# Designing a minibinder against a Ramlibacter hemerythrin domain-containing protein

The surface this binder covers is mostly helical, mixing greasy side chains with charged and polar ones. It belongs to a hemerythrin domain-containing protein from Ramlibacter, and the sequence here may be just one domain of it.

Target: MPQQDAITLLDDDHKKVEQLFQDYEKESDRGRKDHIARTIFAELMVHTQIEEEIYYPAFRQKAKDKEALEDAKHEHQEAKQLIRQMESGGVQDAKMKELKKLIEHHVSDERETMFPESRQAGMDLDELGKRLAQRKHELMEHQTV

Starting minibinder, 63 residues: SEQDVSLASFIYRWMREQALEDGASEEEAERRGDGFARSILRDAFGLSDERVDEAMREALARQ

Modelled complex:
């Protein structure tokens, strides 16, 4: 497979999570809903980790919009807080809806602001894509099902 | 597998660190990290209880 650049890789993660939220809302079985929610948690934990380790530092070095970067980091912390609350208190539809809204806003901001600026700032998106893919593989690779 | 262990280690450390930042004791943070990692491996990735136990044993040994 051709190597994806950083933006394509990150946005594919976004699309996967968006589909999982839709799957969660369509599901009526409590056990299946819990399974989908925890898949969302894992995807978000890996996604936020590779952004914070690799993408955001590169963005900070090359791009100028520090406000967008700080907003994105704040949204990561809010998402992690919701995940922690559900770890201790259980998966709840209301908190999942809150997490979904937060993630939709976060994804929209990255697509509309940070991704275009990353291209305009001349970030080496192909090299970053390789680093992101390798790190994601290390964190997320699970035996095939 | 090594991928199972790598994932277990990541999830364990992530939750443990979050718990410590929230003021949990070291013991409580380790308990939450272990529980959360097992939950994710079983529920999100479909590992059997035996495979979860093995992955966590190896991940904790690396801490």
């Amino acid at each position: 497979m051709p190597q994806q650049d950083a933006i394509t890789l990150l946005d594919d993660d976004h699309k996967k999570v968006e589909q999982l939220f839709q799957d969660y809302e369509k599901e009526s079985d409590r056990g299946r809903k819990d399974h989908i929610a925890r898949t969302i948690f894992a995807e978000l934990m890996v996604h936020t980790q590779i952004e914070e380790e690799i993408y955001y530092p590169a963005f900070r070095q090359k791009a100028k919009d520090k406000e967008a970067l700080e907003d994105a980091k704040h949204e990561h912390q809010e998402a992690k807080q919701l995940i922690r609350q559900m770890e201790s208190g259980g998966v709840q539809d209301a908190k999942m809806k809150e997490l979904k809204k937060l993630i939709e806003h976060h994804v929209s901001d990255e697509r509309e602001t940070m991704f275009p600026e990353s291209r305009q700032a001349g970030m080496d998106l192909d090299e970053l894509g390789k680093r992101l893919a390798q790190r994601k593989h290390e964190l997320m690779e699970h035996q095939t099902v | 597998s090594e991928q199972d262990v790598s994932l277990a280690s990541f999830i364990y450390r992530w939750m443990r660190e979050q718990a410590l930042e929230d003021g949990a004791s070291e013991e409580e943070a380790e308990r939450r990290g272990d529980g959360f990692a097992r939950s994710i491996l079983r529920d999100a990735f479909g590992l059997s209880d035996e495979r979860v136990d093995e992955a966590m044993r190896e991940a904790l040994a690396r801490q």

All structures and verdicts on binding here come from computed predictions of the interface, not from measurement. Each candidate makes one change to the template, the best design so far. The first template is the starting design, which has no reliably predicted position on the target.

## W to Y at position 14

Problem: What happens when tyrosine replaces this tryptophan in the binder's first helix?

Solution: The candidate comes out behind in the prediction. Tyrosine keeps an aromatic ring but offers less nonpolar surface. That loss may matter, though neither version docks reliably enough to show it.

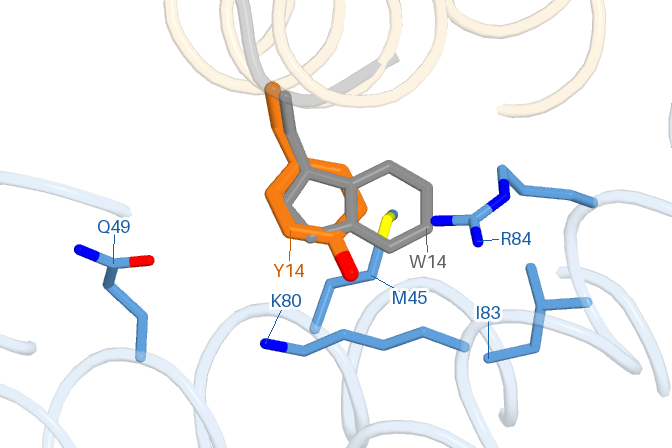
W to Y at position 14 near target M45, K80 and I83, with the old side chain gray, the new one orange and target residues blue. Only one of the repeated predictions is pictured each time, with dashes for its possible hydrogen bonds; only those that persist from model to model count as bonds in the text.

## F to W at position 45

Problem: How does a larger aromatic ring fare in the binder's second helix?

Solution: The predicted effect is neutral, so F45 stays. The template offers no dependable contacts for comparison, but binder W45 rests against target A42, M140 and H142. There seems to be room for the extra bulk, without any reward for it.

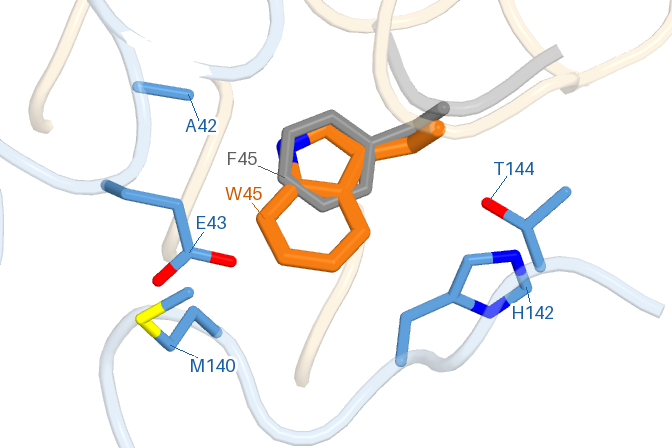
F to W at position 45, with target A42, M140 and H142.

## Q to R at position 18

Problem: What does a positive charge do at this spot in the first helix?

Solution: Its predicted effect is negative. Arginine is longer than glutamine as well as charged, but with both placements uncertain, no contact explains the result.

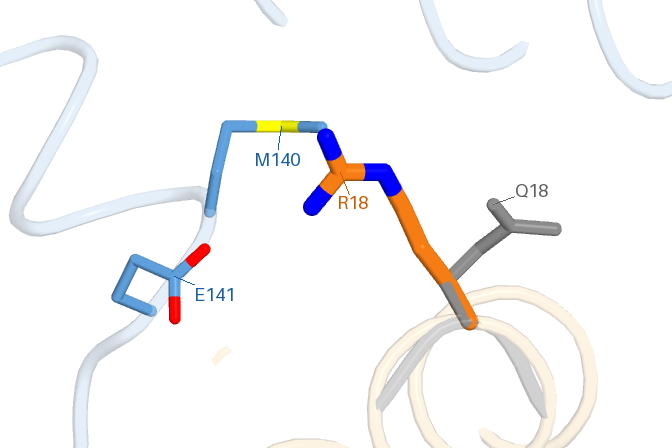
Q to R at position 18 near target M140 and E141, with the old binder laid onto the new pose.

## F to I at position 10

Problem: Can a branched aliphatic side chain stand in for this first-helix ring?

Solution: Isoleucine comes out behind in the prediction. Neither design settles on the target. Since both residues are hydrophobic, the size or flat shape of phenylalanine may be what counts.

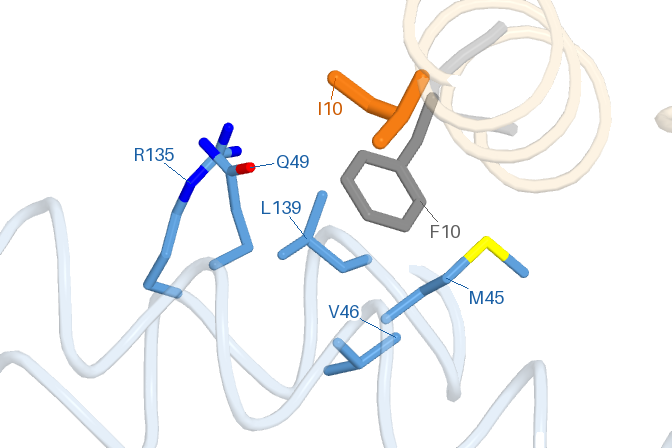
F to I at position 10, with target M45, Q49 and L139.

## F to T at position 45

Problem: How does a small polar residue do at this second-helix position?

Solution: The predicted effect is negative, and the binder's placement remains uncertain. Tryptophan is tolerated here and threonine is not, which suggests a need for a large, mostly nonpolar side chain.

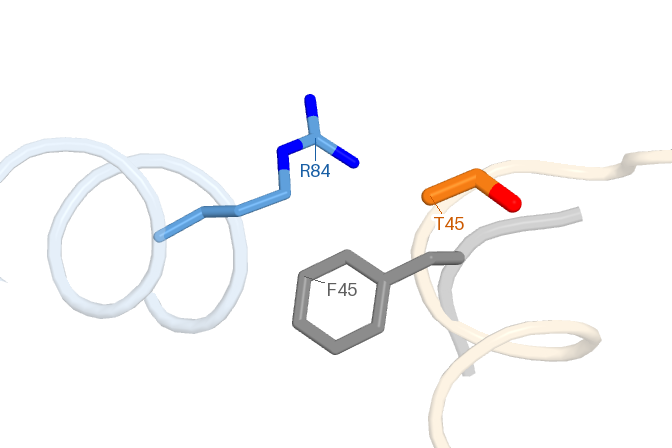
F to T at position 45 near target R84, with the old binder laid onto the new pose.

## L to H at position 47

Problem: What follows from putting a polar ring in the loop after the binder's second helix?

Solution: The prediction is about level, and L47 stays. Leucine has no dependable contacts to lose, and histidine forms no lasting ones with the target.

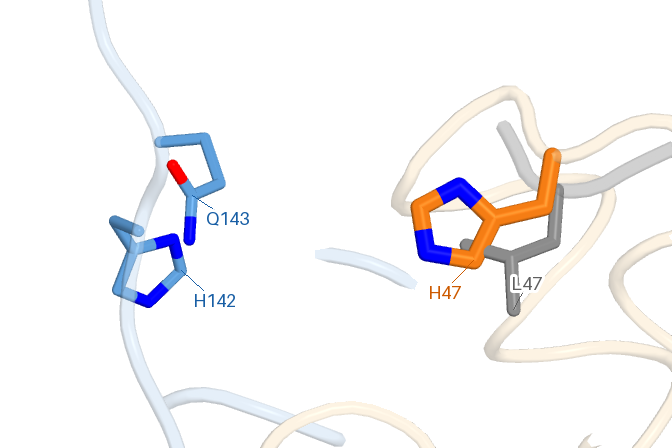
L to H at position 47, with target H142 and Q143.

## S to M at position 1

Problem: How does the binder respond to a longer, greasier first residue?

Solution: The predicted effect is negligible, so serine remains. Neither version docks convincingly. Chain ends are often mobile, which may explain the indifference.

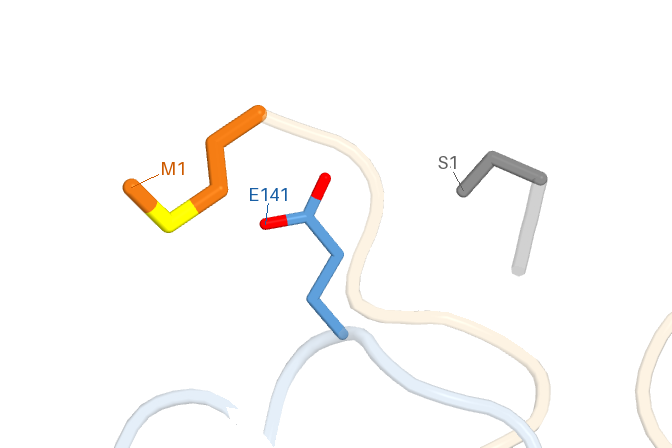
S to M at position 1 near target E141, with the old binder laid onto the new pose.

## F to H at position 36

Problem: What if this second-helix ring becomes smaller and more polar?

Solution: The candidate falls behind in the prediction. Histidine may pack less well than phenylalanine, either within the binder or against the target, but the uncertain placements cannot tell us which.

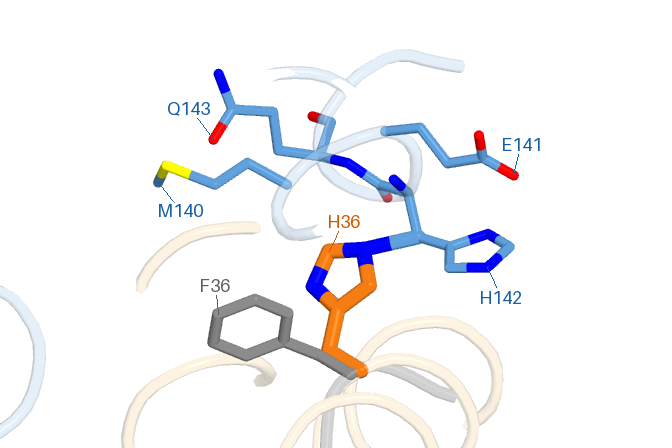
F to H at position 36 near target M140, E141 and H142, with the old binder laid onto the new pose.

## L to M at position 47

Problem: How does an unbranched, flexible side chain fare in this loop?

Solution: Methionine comes out ahead in the prediction, and M47 enters the template. The binder now has a discernible position on the target, yet M47 only grazes target H142, too little to explain the gain. Perhaps a pliable nonpolar chain helps the loop settle in a way that leucine and histidine do not.

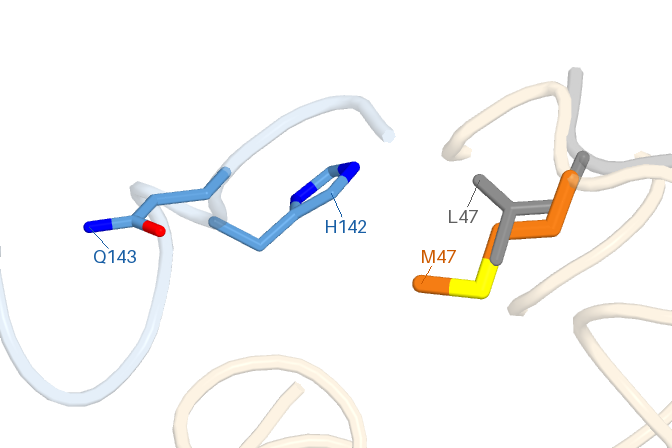
L to M at position 47, with target H142 and Q143.

## D to N at position 43

Problem: What happens when this second-helix residue keeps its shape but loses its charge?

Solution: The predicted effect is strongly negative. Binder D43 lies against target R38, forms a salt bridge with it, and makes a backbone-mediated hydrogen bond to target H35. With asparagine, reliable docking disappears. The two side chains are nearly the same size, so the lost charge pair is the likely cause.

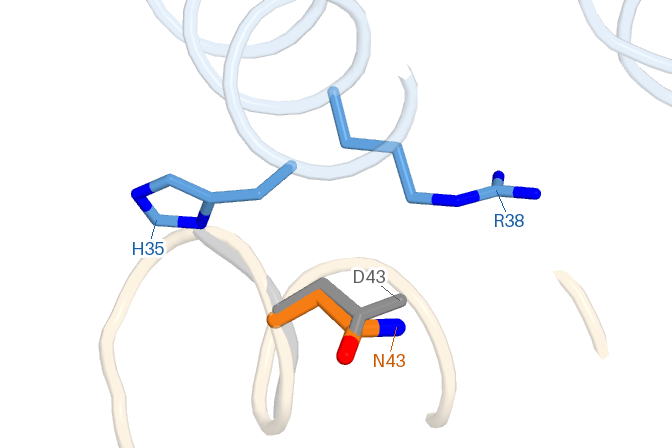
D to N at position 43 near target H35 and R38, with the variant laid onto the earlier design's pose.

## R to Q at position 51

Problem: How does a neutral residue do in place of this arginine in the binder's third helix?

Solution: It comes out far behind in the prediction. Binder R51 only brushes target H142, yet the glutamine version has no settled placement. So light a contact does not account for the drop; arginine may instead support the binder's own structure.

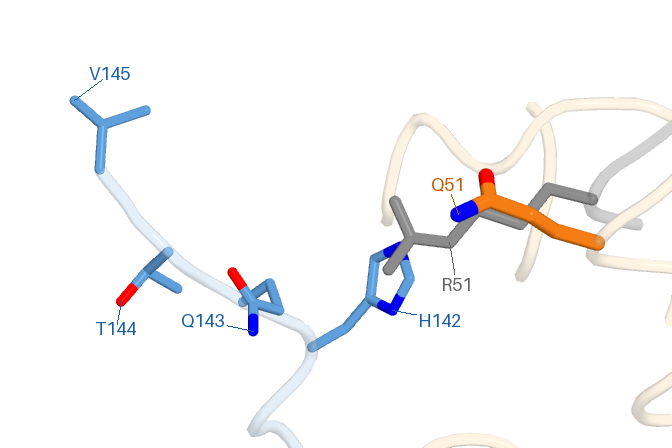
R to Q at position 51, with target H142 through V145.

## W to V at position 14

Problem: What does a small, branched hydrophobic residue do at this first-helix position?

Solution: The predicted effect is negative, and large. Binder W14 spreads across target M45, K80 and I83, whereas the valine version no longer docks reliably. Together with the tyrosine result, this suggests that the patch needs tryptophan's broad face, which can cover both greasy residues and the carbon stem of a lysine.

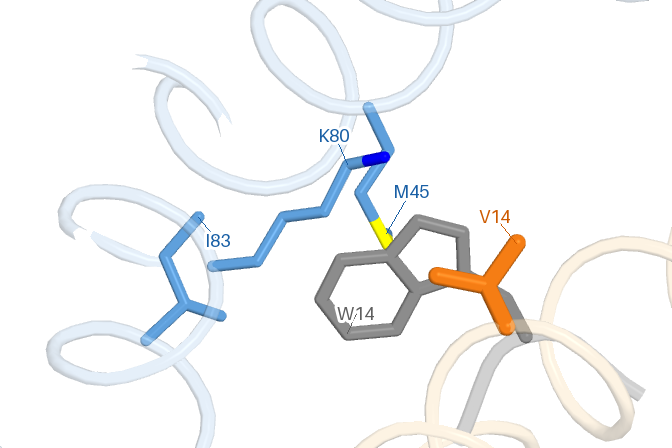
W to V at position 14, with target M45, K80 and I83.

## D to S at position 22

Problem: Can serine take over from this aspartate in the first helix?

Solution: The prediction puts serine far behind. Binder D22 sits against target R84 and forms a salt bridge with it, while the candidate loses its defined position. Serine can hydrogen-bond but cannot balance a charge, so this target arginine also appears to need an acidic partner.

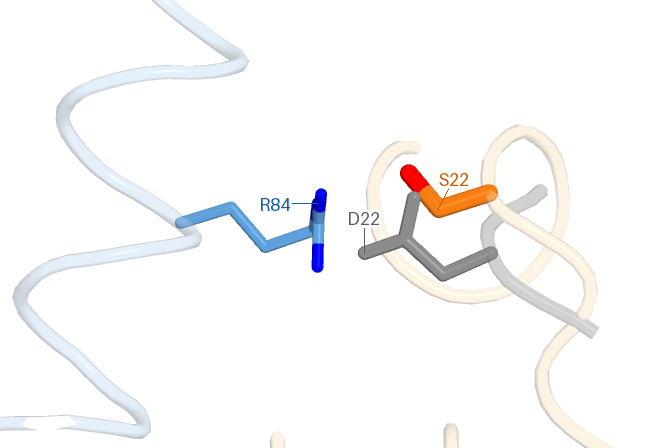
D to S at position 22, with target R84.

## D to Y at position 4

Problem: What comes of trading an acid for an aromatic ring in the binder's opening loop?

Solution: The candidate comes out far ahead in the prediction, and Y4 joins M47 in the template. Aspartate only skims target H142, while tyrosine packs against it, plausibly because a ring offers more surface.

Neighboring residues engage too. Binder S1 and Q3 form backbone-to-backbone hydrogen bonds with target V145 and Q143, respectively, and binder E2 leans on target H142. Meanwhile, binder D22 stops packing against target R84, and binder F45 against target H142. The gain may therefore reflect a wider adjustment.

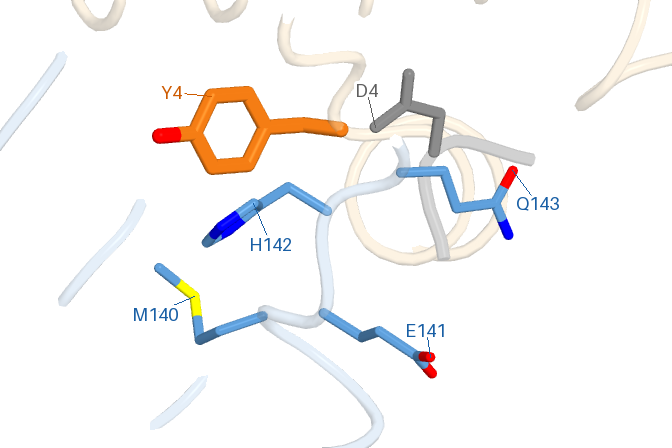
D to Y at position 4, with target M140 through Q143.

## I to L at position 11

Problem: What happens when a side-chain branch in the first helix moves one carbon outward?

Solution: The predicted effect is positive, so the template takes L11. Both residues nestle against target M45, so no new partner explains the gain. Leucine generally suits helices better and may fit more comfortably here. The contacts just gained by binder S1, E2 and Q3 vanish, suggesting that they are dispensable.

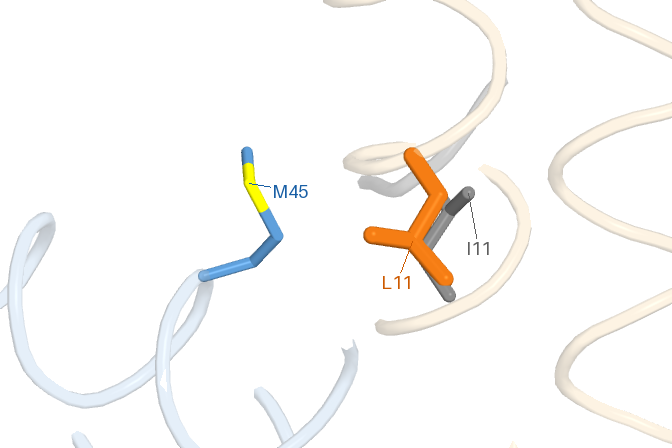
I to L at position 11, with target M45.

## S to E at position 39

Problem: How does an added negative charge fare in the second helix?

Solution: Glutamate comes out behind in the prediction. Binder S39 packs against target R38 and hydrogen-bonds to it; E39 keeps the packing and has a salt bridge in place of that bond. Target R38 already pairs with binder D43 in the template, so another acid may add little while giving up a well-placed short contact.

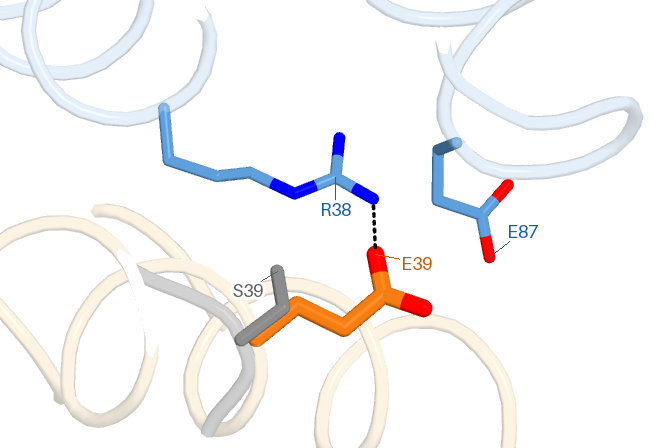
S to E at position 39, with target R38 and E87.

## S to P at position 6

Problem: What does a rigid proline do near the start of the first helix?

Solution: The prediction is essentially unchanged, and S6 stays. Either residue makes only glancing contact with target E138, L139 and E141. Binder Q3 gains packing and a hydrogen bond with target H142, to no net benefit. Proline is often tolerated in a helix's first turn, which may be why it costs nothing evident.

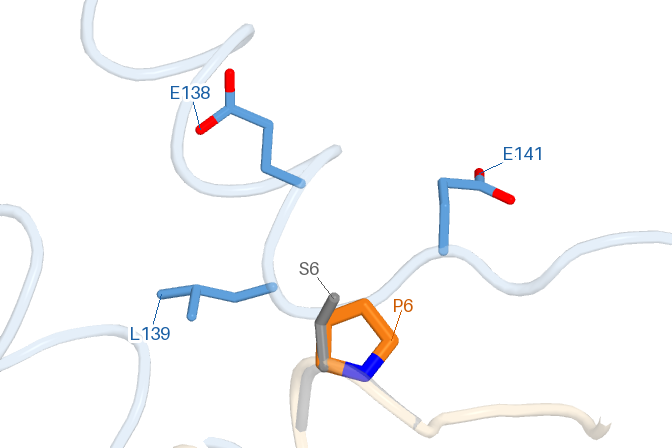
S to P at position 6, with target E138, L139 and E141.

## The resulting design

The best design carries L to M at position 47, D to Y at position 4 and I to L at position 11. It comes out far ahead of the start in the prediction, with a confidently modelled interface.

Final sequence: SEQYVSLASFLYRWMREQALEDGASEEEAERRGDGFARSILRDAFGMSDERVDEAMREALARQ

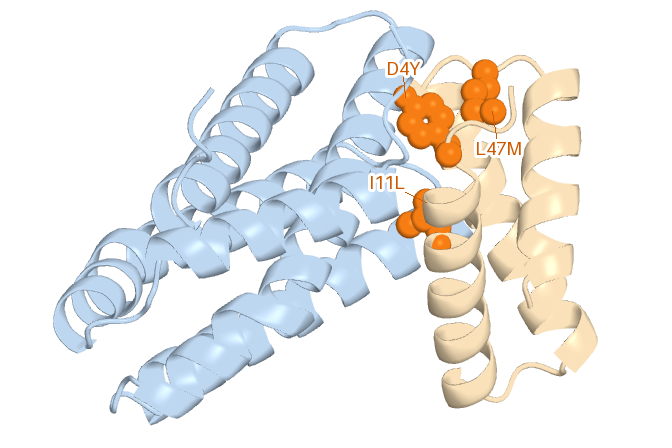
The whole final complex, with the target pale blue, the binder pale orange and the side chains that differ from the start as orange spheres.

## What this target wants from a binder

The predictions favor a hydrophobic center over target M45, covered by binder F10, L11 and W14. F10 also reaches target Q49 and L139, and W14 reaches target K80. Nearby, binder F36 meets target I83 and E87, and binder F45 meets target A42 and M140. These aromatic positions appear to need large rings, while position 11 does better with leucine than isoleucine.

They also favor acids facing the target's arginines: binder D43 for target R38, with a small hydrogen-bonding S39 alongside, and binder D22 for target R84. Binder Q18 also lies against target R84, a plausible reason to keep positive charge away from position 18.

Near the target's C-terminal end, the predictions prefer tyrosine at binder position 4. In the final model it packs against target M140 rather than H142, as does binder L7, whose backbone hydrogen-bonds to that of target L139. Binder M47 and R51 are favored too, though their contacts do not reveal why.

The changes to avoid, by these predictions, are shrinking the aromatic rings, neutralizing D22, D43 or R51, and placing glutamate at position 39. An added contact, even a salt bridge, does not by itself improve predicted binding.